Mutating a minibinder against dihydrofolate reductase

The target was dihydrofolate reductase from Lactobacillaceae.

Target sequence: MVGMTKIAFVYAEDEAGWIGVNQKLPWHIAEDLKHFKQVTMGHPVIMGRKTFDSIGRPLPKRTNVVISRSSKPLDSVVLVHSVPELLGWMKQADEEEPYMVIGGAQIFRALIPYVNVLYRTVVAGDHHGDTKMPAIDLTNWTLVNKKAGSKNDSANAYWFEKWVLNEEQDGEVHQ

Starting binder sequence: NAEIERLARRLKAARDPREVERLARELVRAVKREERRAARGEAPSVFSTRMSEKTWGAMIIAASLVLDGQ

A model of the two together, with the target as the first chain:
């Protein structure tokens, strides 16, 4: 009955691994926003406090979980203060898996040992950012879907990937 | 793009649910217009145009409020 909790990362990076520059995203891609909505709707979303503050409101129709060391309450979200607390909350939650981690970089880094699904948007080129996506060793992962952006051309390309961690009997995904 | 940044600021400040929805639709339309202009060479490439975290946050909210069918 009890299986391993499905935790997904949802992120966009360029080919050099940049996800941000000077607190800005290096691109505007409306199709990526639609993709973000499509993959996260109906699932809990997990984010750091800085990401929550930059969004400015809870995302509609999804349980919003914010990881923050601050004990200050936040209205309309589930507030947890550490990764162990998050994992404990997940064991008691009645939510539709996967749990969708949406950033930022520090939160991605902290949850790499637990992640087993990636919704990765790749944007062609090097946009010369200052914030990298933490490295993820894909050796034991399978690319299960890849879809080119609908507005790609030779100068402006992006695509959507889904990766799934290979399962092992009684195995752990990242310890 | 000044229009996108302005709409994003207004969306984040709005409290009336009807105004929030209207601004969300306007923001999505503005982003799509800029993408079309960029594709025609009439504006900088969307792949080289930077977006603030505040504007990204507003766009994620807007996409969440607009029905899938855009």
């Amino acid at each position: 009955m009890v299986g391993m909790t499905k935790i997904a990362f949802v992120y966009a990076e360029d080919e050099a691994g940049w996800i941000g520059v000077n607190q800005k995203l290096p691109w505007h891609i409306a199709e990526d926003l639609k993709h973000f909505k499509q993959v996260t709707m109906g699932h809990p979303v997990i984010m750091g406090r800085k990401t929550f503050d930059s969004i400015g409101r809870p995302l509609p129709k999804r349980t919003n979980v914010v990881i923050s060391r601050s004990s200050k309450p936040l209205d309309s979200v589930v507030l947890v203060h550490s990764v162990p607390e998050l994992l404990g909350w997940m064991k008691q939650a009645d939510e539709e898996e996967p749990y969708m981690v949406i950033g930022g970089a520090q939160i991605f880094r902290a949850l790499i040992p637990y992640v087993n699904v990636l919704y990765r948007t790749v944007v062609a080129g090097d946009h010369h950012g200052d914030t990298k996506m933490p490295a993820i060793d894909l050796t034991n992962w399978t690319l299960v879907n890849k879809k080119a952006g609908s507005k790609n051309d030779s100068a402006n390309a992006y695509w959507f990937e889904k990766w799934v961690l290979n399962e092992e009997q009684d195995g752990e995904v990242h310890q | 793009n000044a229009e996108i940044e302005r709409l994003a600021r207004r969306l984040k400040a709005a409290r009336d649910p009807r105004e929030v929805e209207r601004l969300a639709r306007e923001l999505v339309r503005a982003v799509k217009r800029e993408e079309r202009r960029a594709a025609r060479g009439e504006a900088p490439s969307v792949f080289s145009t930077r977006m603030s975290e505040k504007t990204w946050g507003a766009m994620i909210i807007a996409a969440s409020l607009v029905l899938d069918g855009q």

All structures and binding effects described here were predicted by computation, and none was measured in an experiment.

Round 1 made K12R/M51Y in the binder, and the variant outperformed the starting design in silico. In helix 1, K12 had hydrogen bonded to the backbone of target S54, whereas R12 reached the backbones of target D53, S54 and I55 and added a backbone hydrogen bond to R57. Arginine's broad guanidinium group suits such a run of carbonyls. In the binder's central loop, Y51 kept methionine's backbone pairing with target L25 and its contact with H28, but no longer packed against L25. Arginine seemed the likelier contributor, though neither mutation was tested alone. Both entered the parent sequence, the running best on which each new round was built.

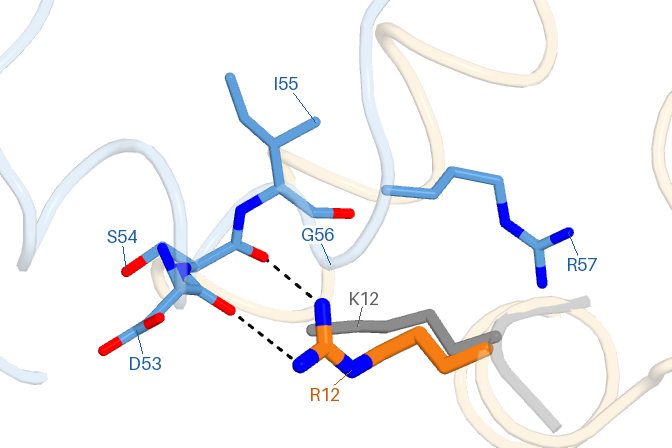
K12R beside target residues D53 through R57, with the old side chain in gray, the new one in orange and target residues in blue. Only one of the repeated predictions is pictured each time, with dashes for its possible hydrogen bonds; the text counts only contacts that most of the models share.

Round 2 tried E35D/D68S, and predicted affinity fell. E35, in binder helix 2, had formed a salt bridge with target K151 and a hydrogen bond to the backbone of A30. The shorter aspartate kept the charge but only rested against A30. In the binder's tail, S68 gave up a salt bridge to target K37. Losing these charge pairs was a plausible cause, and the parent sequence stayed as it was.

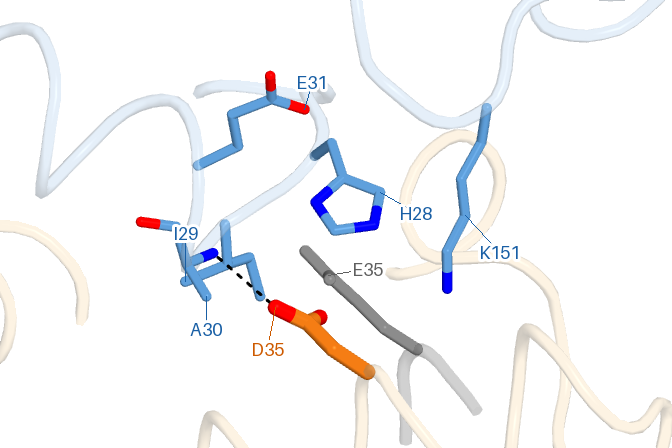
E35D with target H28, I29, A30, E31 and K151.

With F47Y/I60M in round 3, predicted affinity was about unchanged. Binder Y47 occupied much the same loop site as phenylalanine, against target I29, V123, H127 and N156, though without the Y158 contact or the backbone hydrogen bond to H127. In helix 3, M60 stayed on target F36 and exchanged L33 for I55 and L59. These conservative swaps looked like an even trade, and neither was kept.

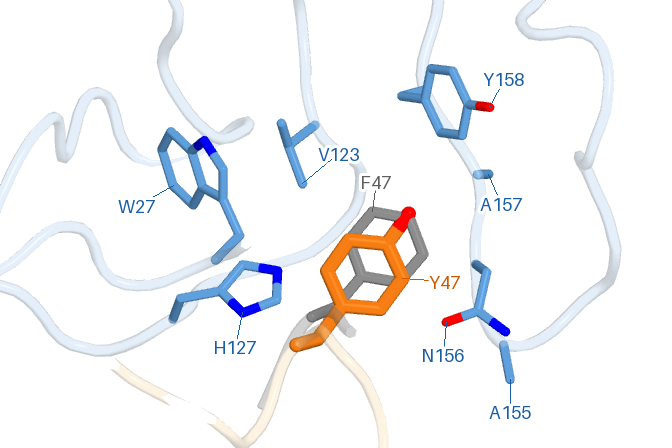
F47Y among target W27, V123, H127, N156 and Y158.

Round 4, I61E/Q70I, was predicted to weaken binding greatly. I61 in binder helix 3 had lain against target I55, R57 and L59, while the terminal Q70 had no consistent partner. The variant could not be placed reliably on the target, so its new contacts were unknown. Burying a carboxylate in a largely hydrophobic patch was the likelier problem, even with an arginine nearby. The pair was dropped.

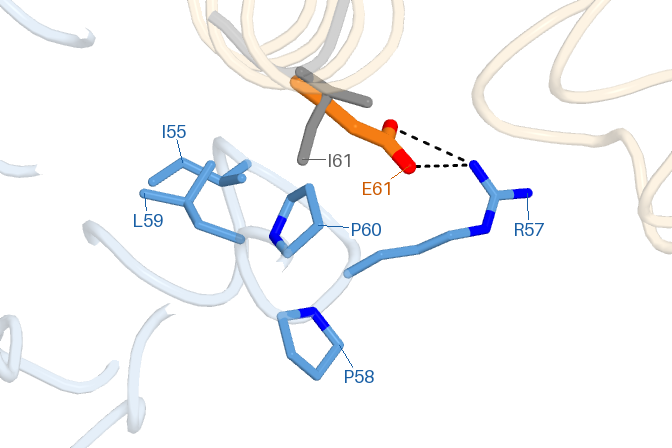
I61E beside target I55, R57, P58, L59 and P60.

V46Q/S52H, in round 5, performed on a par with the parent sequence in silico. Both positions lay in the binder's central loop. Q46 preserved the backbone pairing with target H28 while its packing moved from H28 to I29, and H52 hydrogen bonded to target Q23, which serine had only brushed. Elsewhere, new backbone hydrogen bonds may have been offset by binder E35 losing target A30 and binder S45 losing N156. Neither mutation was retained.

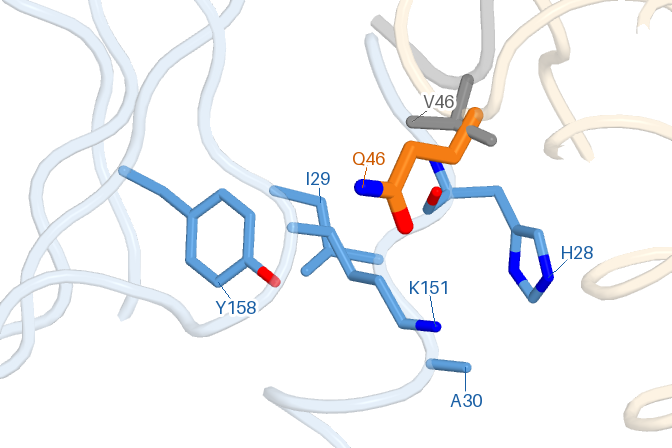
V46Q near target H28, I29, A30, K151 and Y158.

Round 6 introduced E53F/I60L, with no clear change in predicted binding. Early in binder helix 3, E53 had hydrogen bonded to target N22 and S54. F53 instead lay along target Q23, K24 and L25 and paired with the backbone of Q23, replacing side-chain polar bonds with nonpolar surface. Binder L60 kept target L33 and F36 and added I55. Both positions appeared tolerant, and the parent sequence stood.

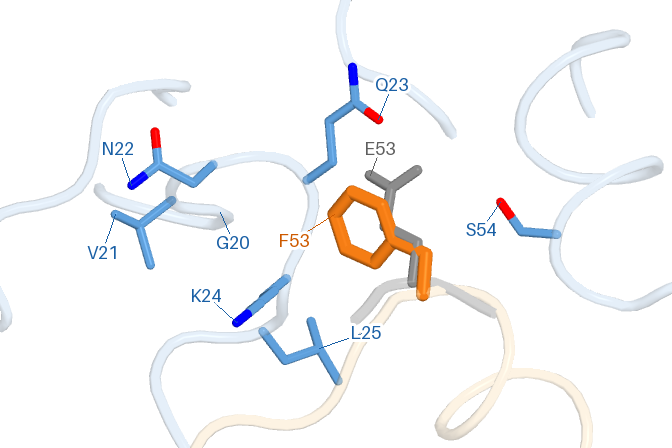
E53F alongside target residues G20 through L25, and S54.

In round 7, I60V/I61F raised predicted affinity. Binder V60, although smaller, still met target L33 and F36. Next to it, position 61 moved from touching target I55, R57 and L59 to touching R57 and P60. An aromatic face can stack well against both arginine and proline, so a better fit may have mattered more than the range of partners, although valine's share could not be separated out. Both mutations joined the parent sequence.

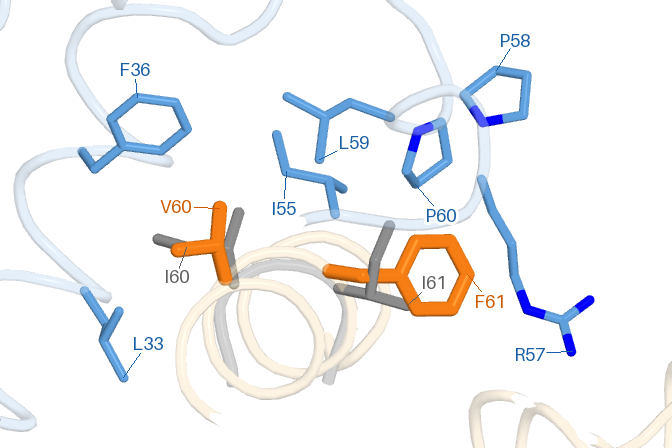
I61F and I60V with target L33, F36, I55, R57, L59 and P60.

Round 8 tested K32E/A63F, and predicted affinity held roughly level. In binder helix 2, K32 had only grazed target A30, whereas E32 formed a salt bridge with K34. In helix 3, F63 extended alanine's contact with target L33 to A30 and K34. The added contacts did not explain the flat result, and the pair was left behind.

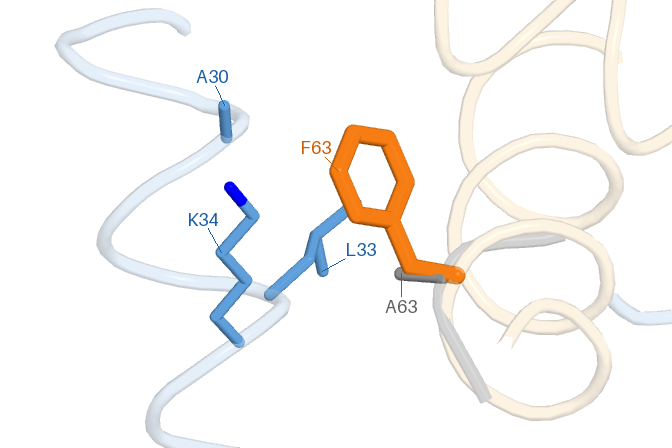
A63F next to target A30, L33 and K34.

The round 9 variant, V46L/V60W, underperformed in silico. Binder L46 lost valine's backbone pairing and packing with target H28 and touched N156 instead. W60 kept target L33 and F36 and reached further, to I55 and I102. Either the loop lost a useful attachment or the indole was too bulky for a site that had accepted several aliphatic side chains, or perhaps both. Neither went forward.

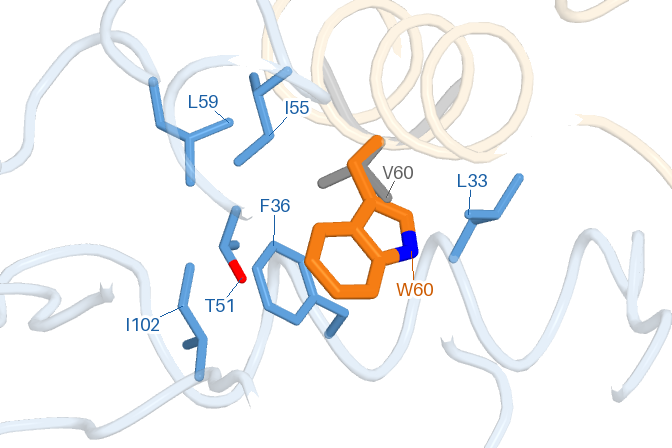
V60W among target L33, F36, T51, I55, L59 and I102.

Round 10 brought V46T/F47H, which was predicted to leave binding much the same. Binder T46 replaced valine's interactions with target H28 by a hydrogen bond to the backbone of W27. H47 retained target W27 and H127 but let go of I29, V123, N156 and Y158. A smaller, more polar ring was apparently acceptable here, at least beside threonine. The parent sequence was unchanged.

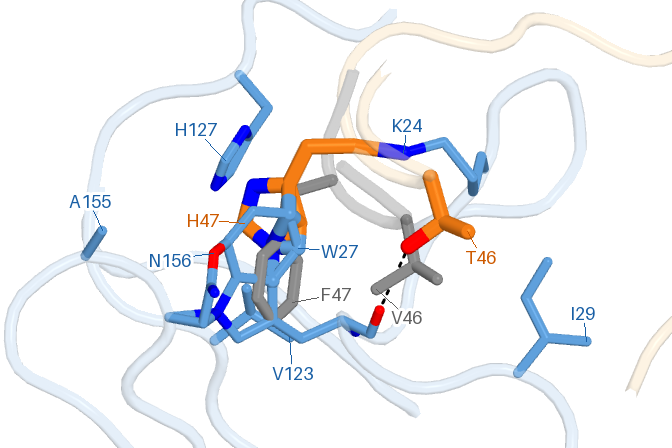
F47H and V46T with target W27, I29, V123, H127 and N156.

For E53S/S64F in round 11, predicted affinity hardly moved. Binder S53 hydrogen bonded to target S54 in place of glutamate's contacts with Q23. Further along helix 3, F64 spread across target F36, K37, T40, L59, P60 and R62, but gave up serine's hydrogen bond to R62, and binder A63 came off target L33. Those losses may have cancelled the extra packing, and neither mutation was adopted.

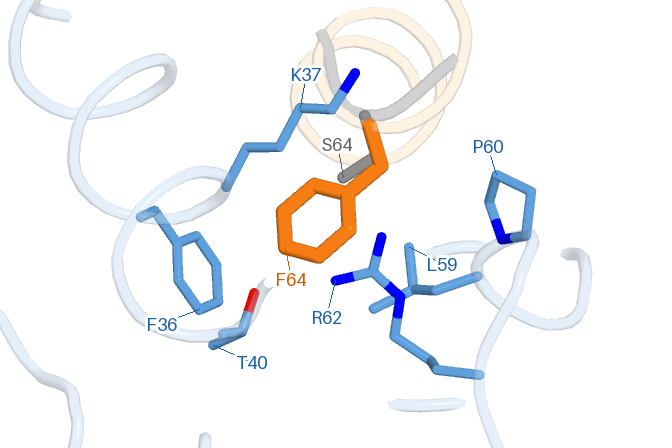
S64F among target F36, K37, T40, L59, P60 and R62.

Round 12 combined V46L/G57Y, and predicted affinity fell steeply. G57 in binder helix 3 had sat just at the surface of target S54 and I55, and tyrosine pressed against these and T51. Binder L46 kept the backbone pairing with target H28 but lost the packing, while binder A63 lost L33. Glycine may have been what let the helix approach closely, although V46L had also featured in round 9 and could not be cleared. Both were discarded.

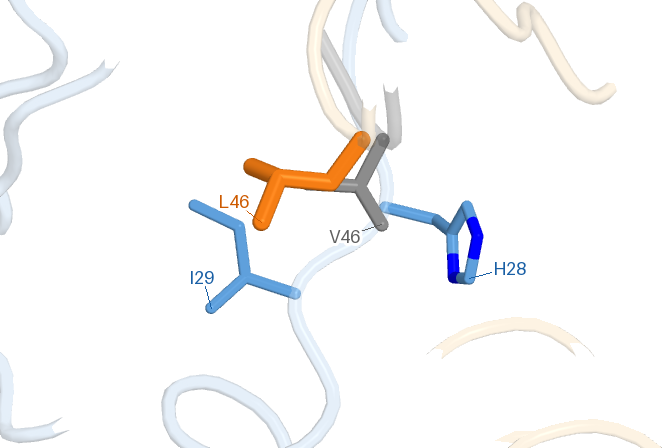
V46L beside target H28 and I29.

G57V/V66Q, in round 13, underperformed by a wide margin in silico. No dependable bound arrangement emerged, and the parent sequence was retained. In the binder's tail, V66 had bonded to target K37 through its backbone, which glutamine could in principle also do. Suspicion therefore fell on the branched side chain at binder position 57, facing target S54 and I55. Together with round 12, this suggested little spare room there.

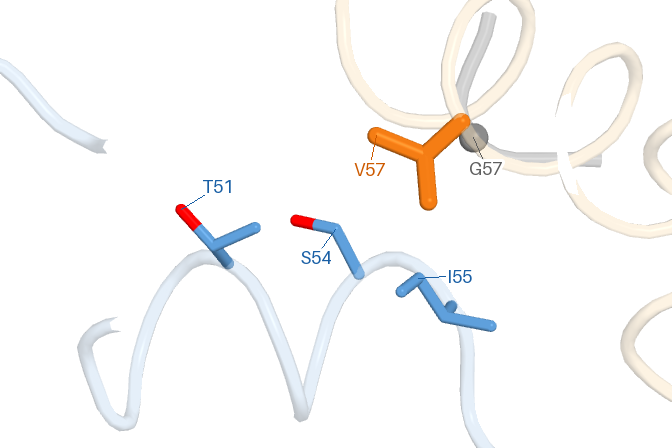
G57V with target T51, S54 and I55.

Round 14 made W56L/L65F, which was predicted to strengthen binding. In binder helix 3, W56 had touched target L25, and the smaller leucine met both K24 and L25. At the far end, F65 lay on target P60 as leucine had, and binder F61 picked up L59. Less bulk at one end and a ring against proline at the other may have seated the helix better, but the effects were not isolated. Both were carried into the parent sequence.

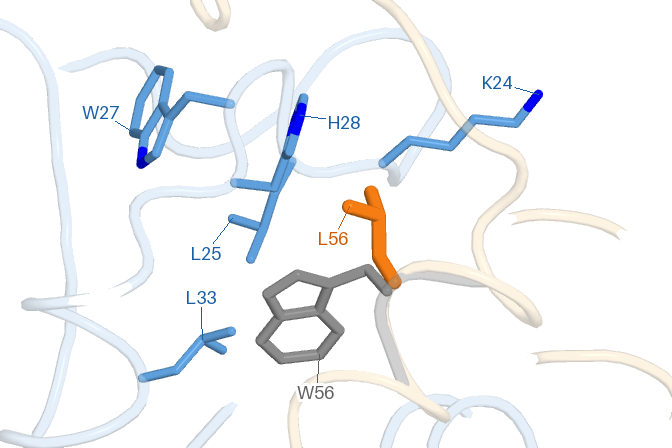
W56L near target K24, L25, W27, H28 and L33.

With F61H/A63S in round 15, predicted affinity dropped sharply. Binder H61 touched target I55, R57 and L59 but lost phenylalanine's contact with P60, while S63 remained against L33. The binder shifted on the target, losing contacts with I29, H28 and K34. Both mutations made the contact face of helix 3 more polar, which probably suited these hydrophobic partners poorly. Neither was kept.

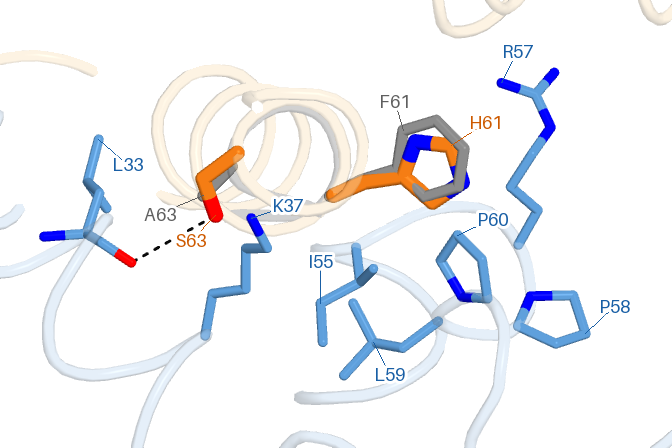
F61H and A63S with target L33, K37, I55, R57, L59 and P60.

Round 16, F47T/A63Y, was predicted to weaken binding. Binder T47 gained hydrogen bonds to target N156 and the backbone of A155, but lost the ring's contacts with W27 and H127. Y63 added target K34 to L33, and binder F61 slipped off L59. Since rings had been tolerated at both positions, removing the one at 47 was a reasonable suspect, though tyrosine could have contributed. The pair was set aside.

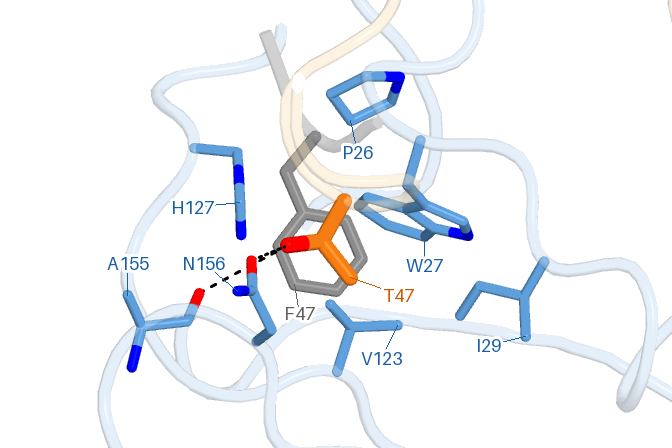
F47T among target W27, I29, V123, H127, A155 and N156.

In round 17, V20Q/V46N heavily underperformed the parent sequence in silico, and the modelled complex was too uncertain to read. V20 in binder helix 2 had scarcely reached target R57, so glutamine may have disturbed the binder's own packing. Binder V46 had rested on target H28, but polar glutamine and threonine had been tolerated there, which pointed tentatively to position 20. Neither mutation was taken up.

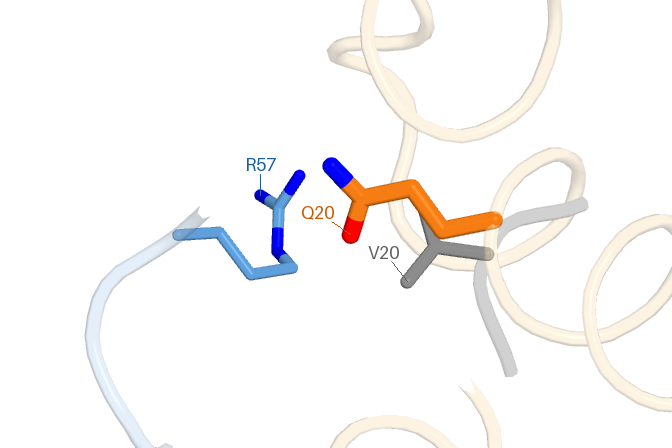
V20Q with target R57.

Round 18 tried L11Q/E35N, and predicted affinity fell a long way, with no trustworthy placement of the binder. L11 in helix 1 had bonded to target R57 only through its backbone, so its side chain may have served to hold the binder's helices together. Binder E35 had touched target A30, and asparagine both shortened and neutralized it. Either change could have been responsible, and both were rejected.

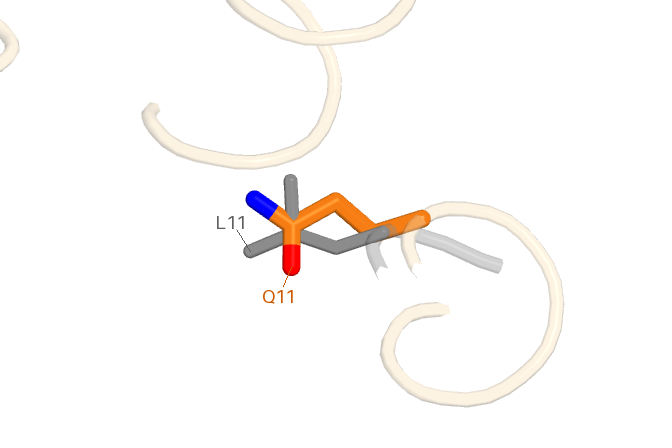
L11Q, with the variant laid onto the parent sequence's pose and no target residue close enough to be drawn.

The best design overall was the round 14 variant, carrying K12R/M51Y/W56L/I60V/I61F/L65F. It far outperformed the starting design in silico, and its interface was predicted with confidence.

Final binder sequence: NAEIERLARRLRAARDPREVERLARELVRAVKREERRAARGEAPSVFSTRYSEKTLGAMVFAASFVLDGQ

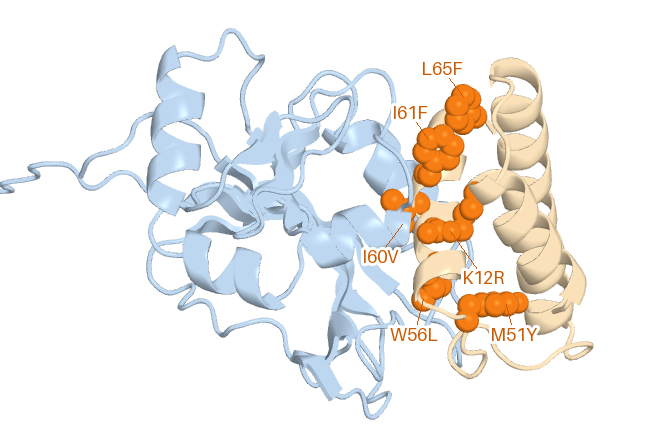
The whole final complex, with the target in pale blue, the binder in pale orange and side chains that differ from the start as orange spheres.

The predictions favored a closely fitted, mostly hydrophobic face on binder helix 3. That meant leucine at 56 against target K24 and L25, glycine at 57, a modest aliphatic residue at 60 against target F36, and phenylalanines at 61 and 65 over the patch formed by target R57, L59 and P60. Binder M59 and A63 covered target L33, and binder S64 hydrogen bonded to R62.

Around that helix, they favored arginine at binder position 12 for the backbone of target D53 and S54, tyrosine at 51 against target H28, and a ring at 47 near target W27 and H127. Glutamate at binder 35 beside target A30 and aspartate at 68 opposite target K37 also looked worth keeping. Because mutations came in pairs, each of these preferences remained an inference. The changes to avoid, on the same evidence, were charged or polar residues at binder 61, added bulk at 57, leucine at 46, and polar replacements for L11 or V20. Larger side chains at 60, 63 or 64 reached more of the target, but none of those variants raised predicted affinity.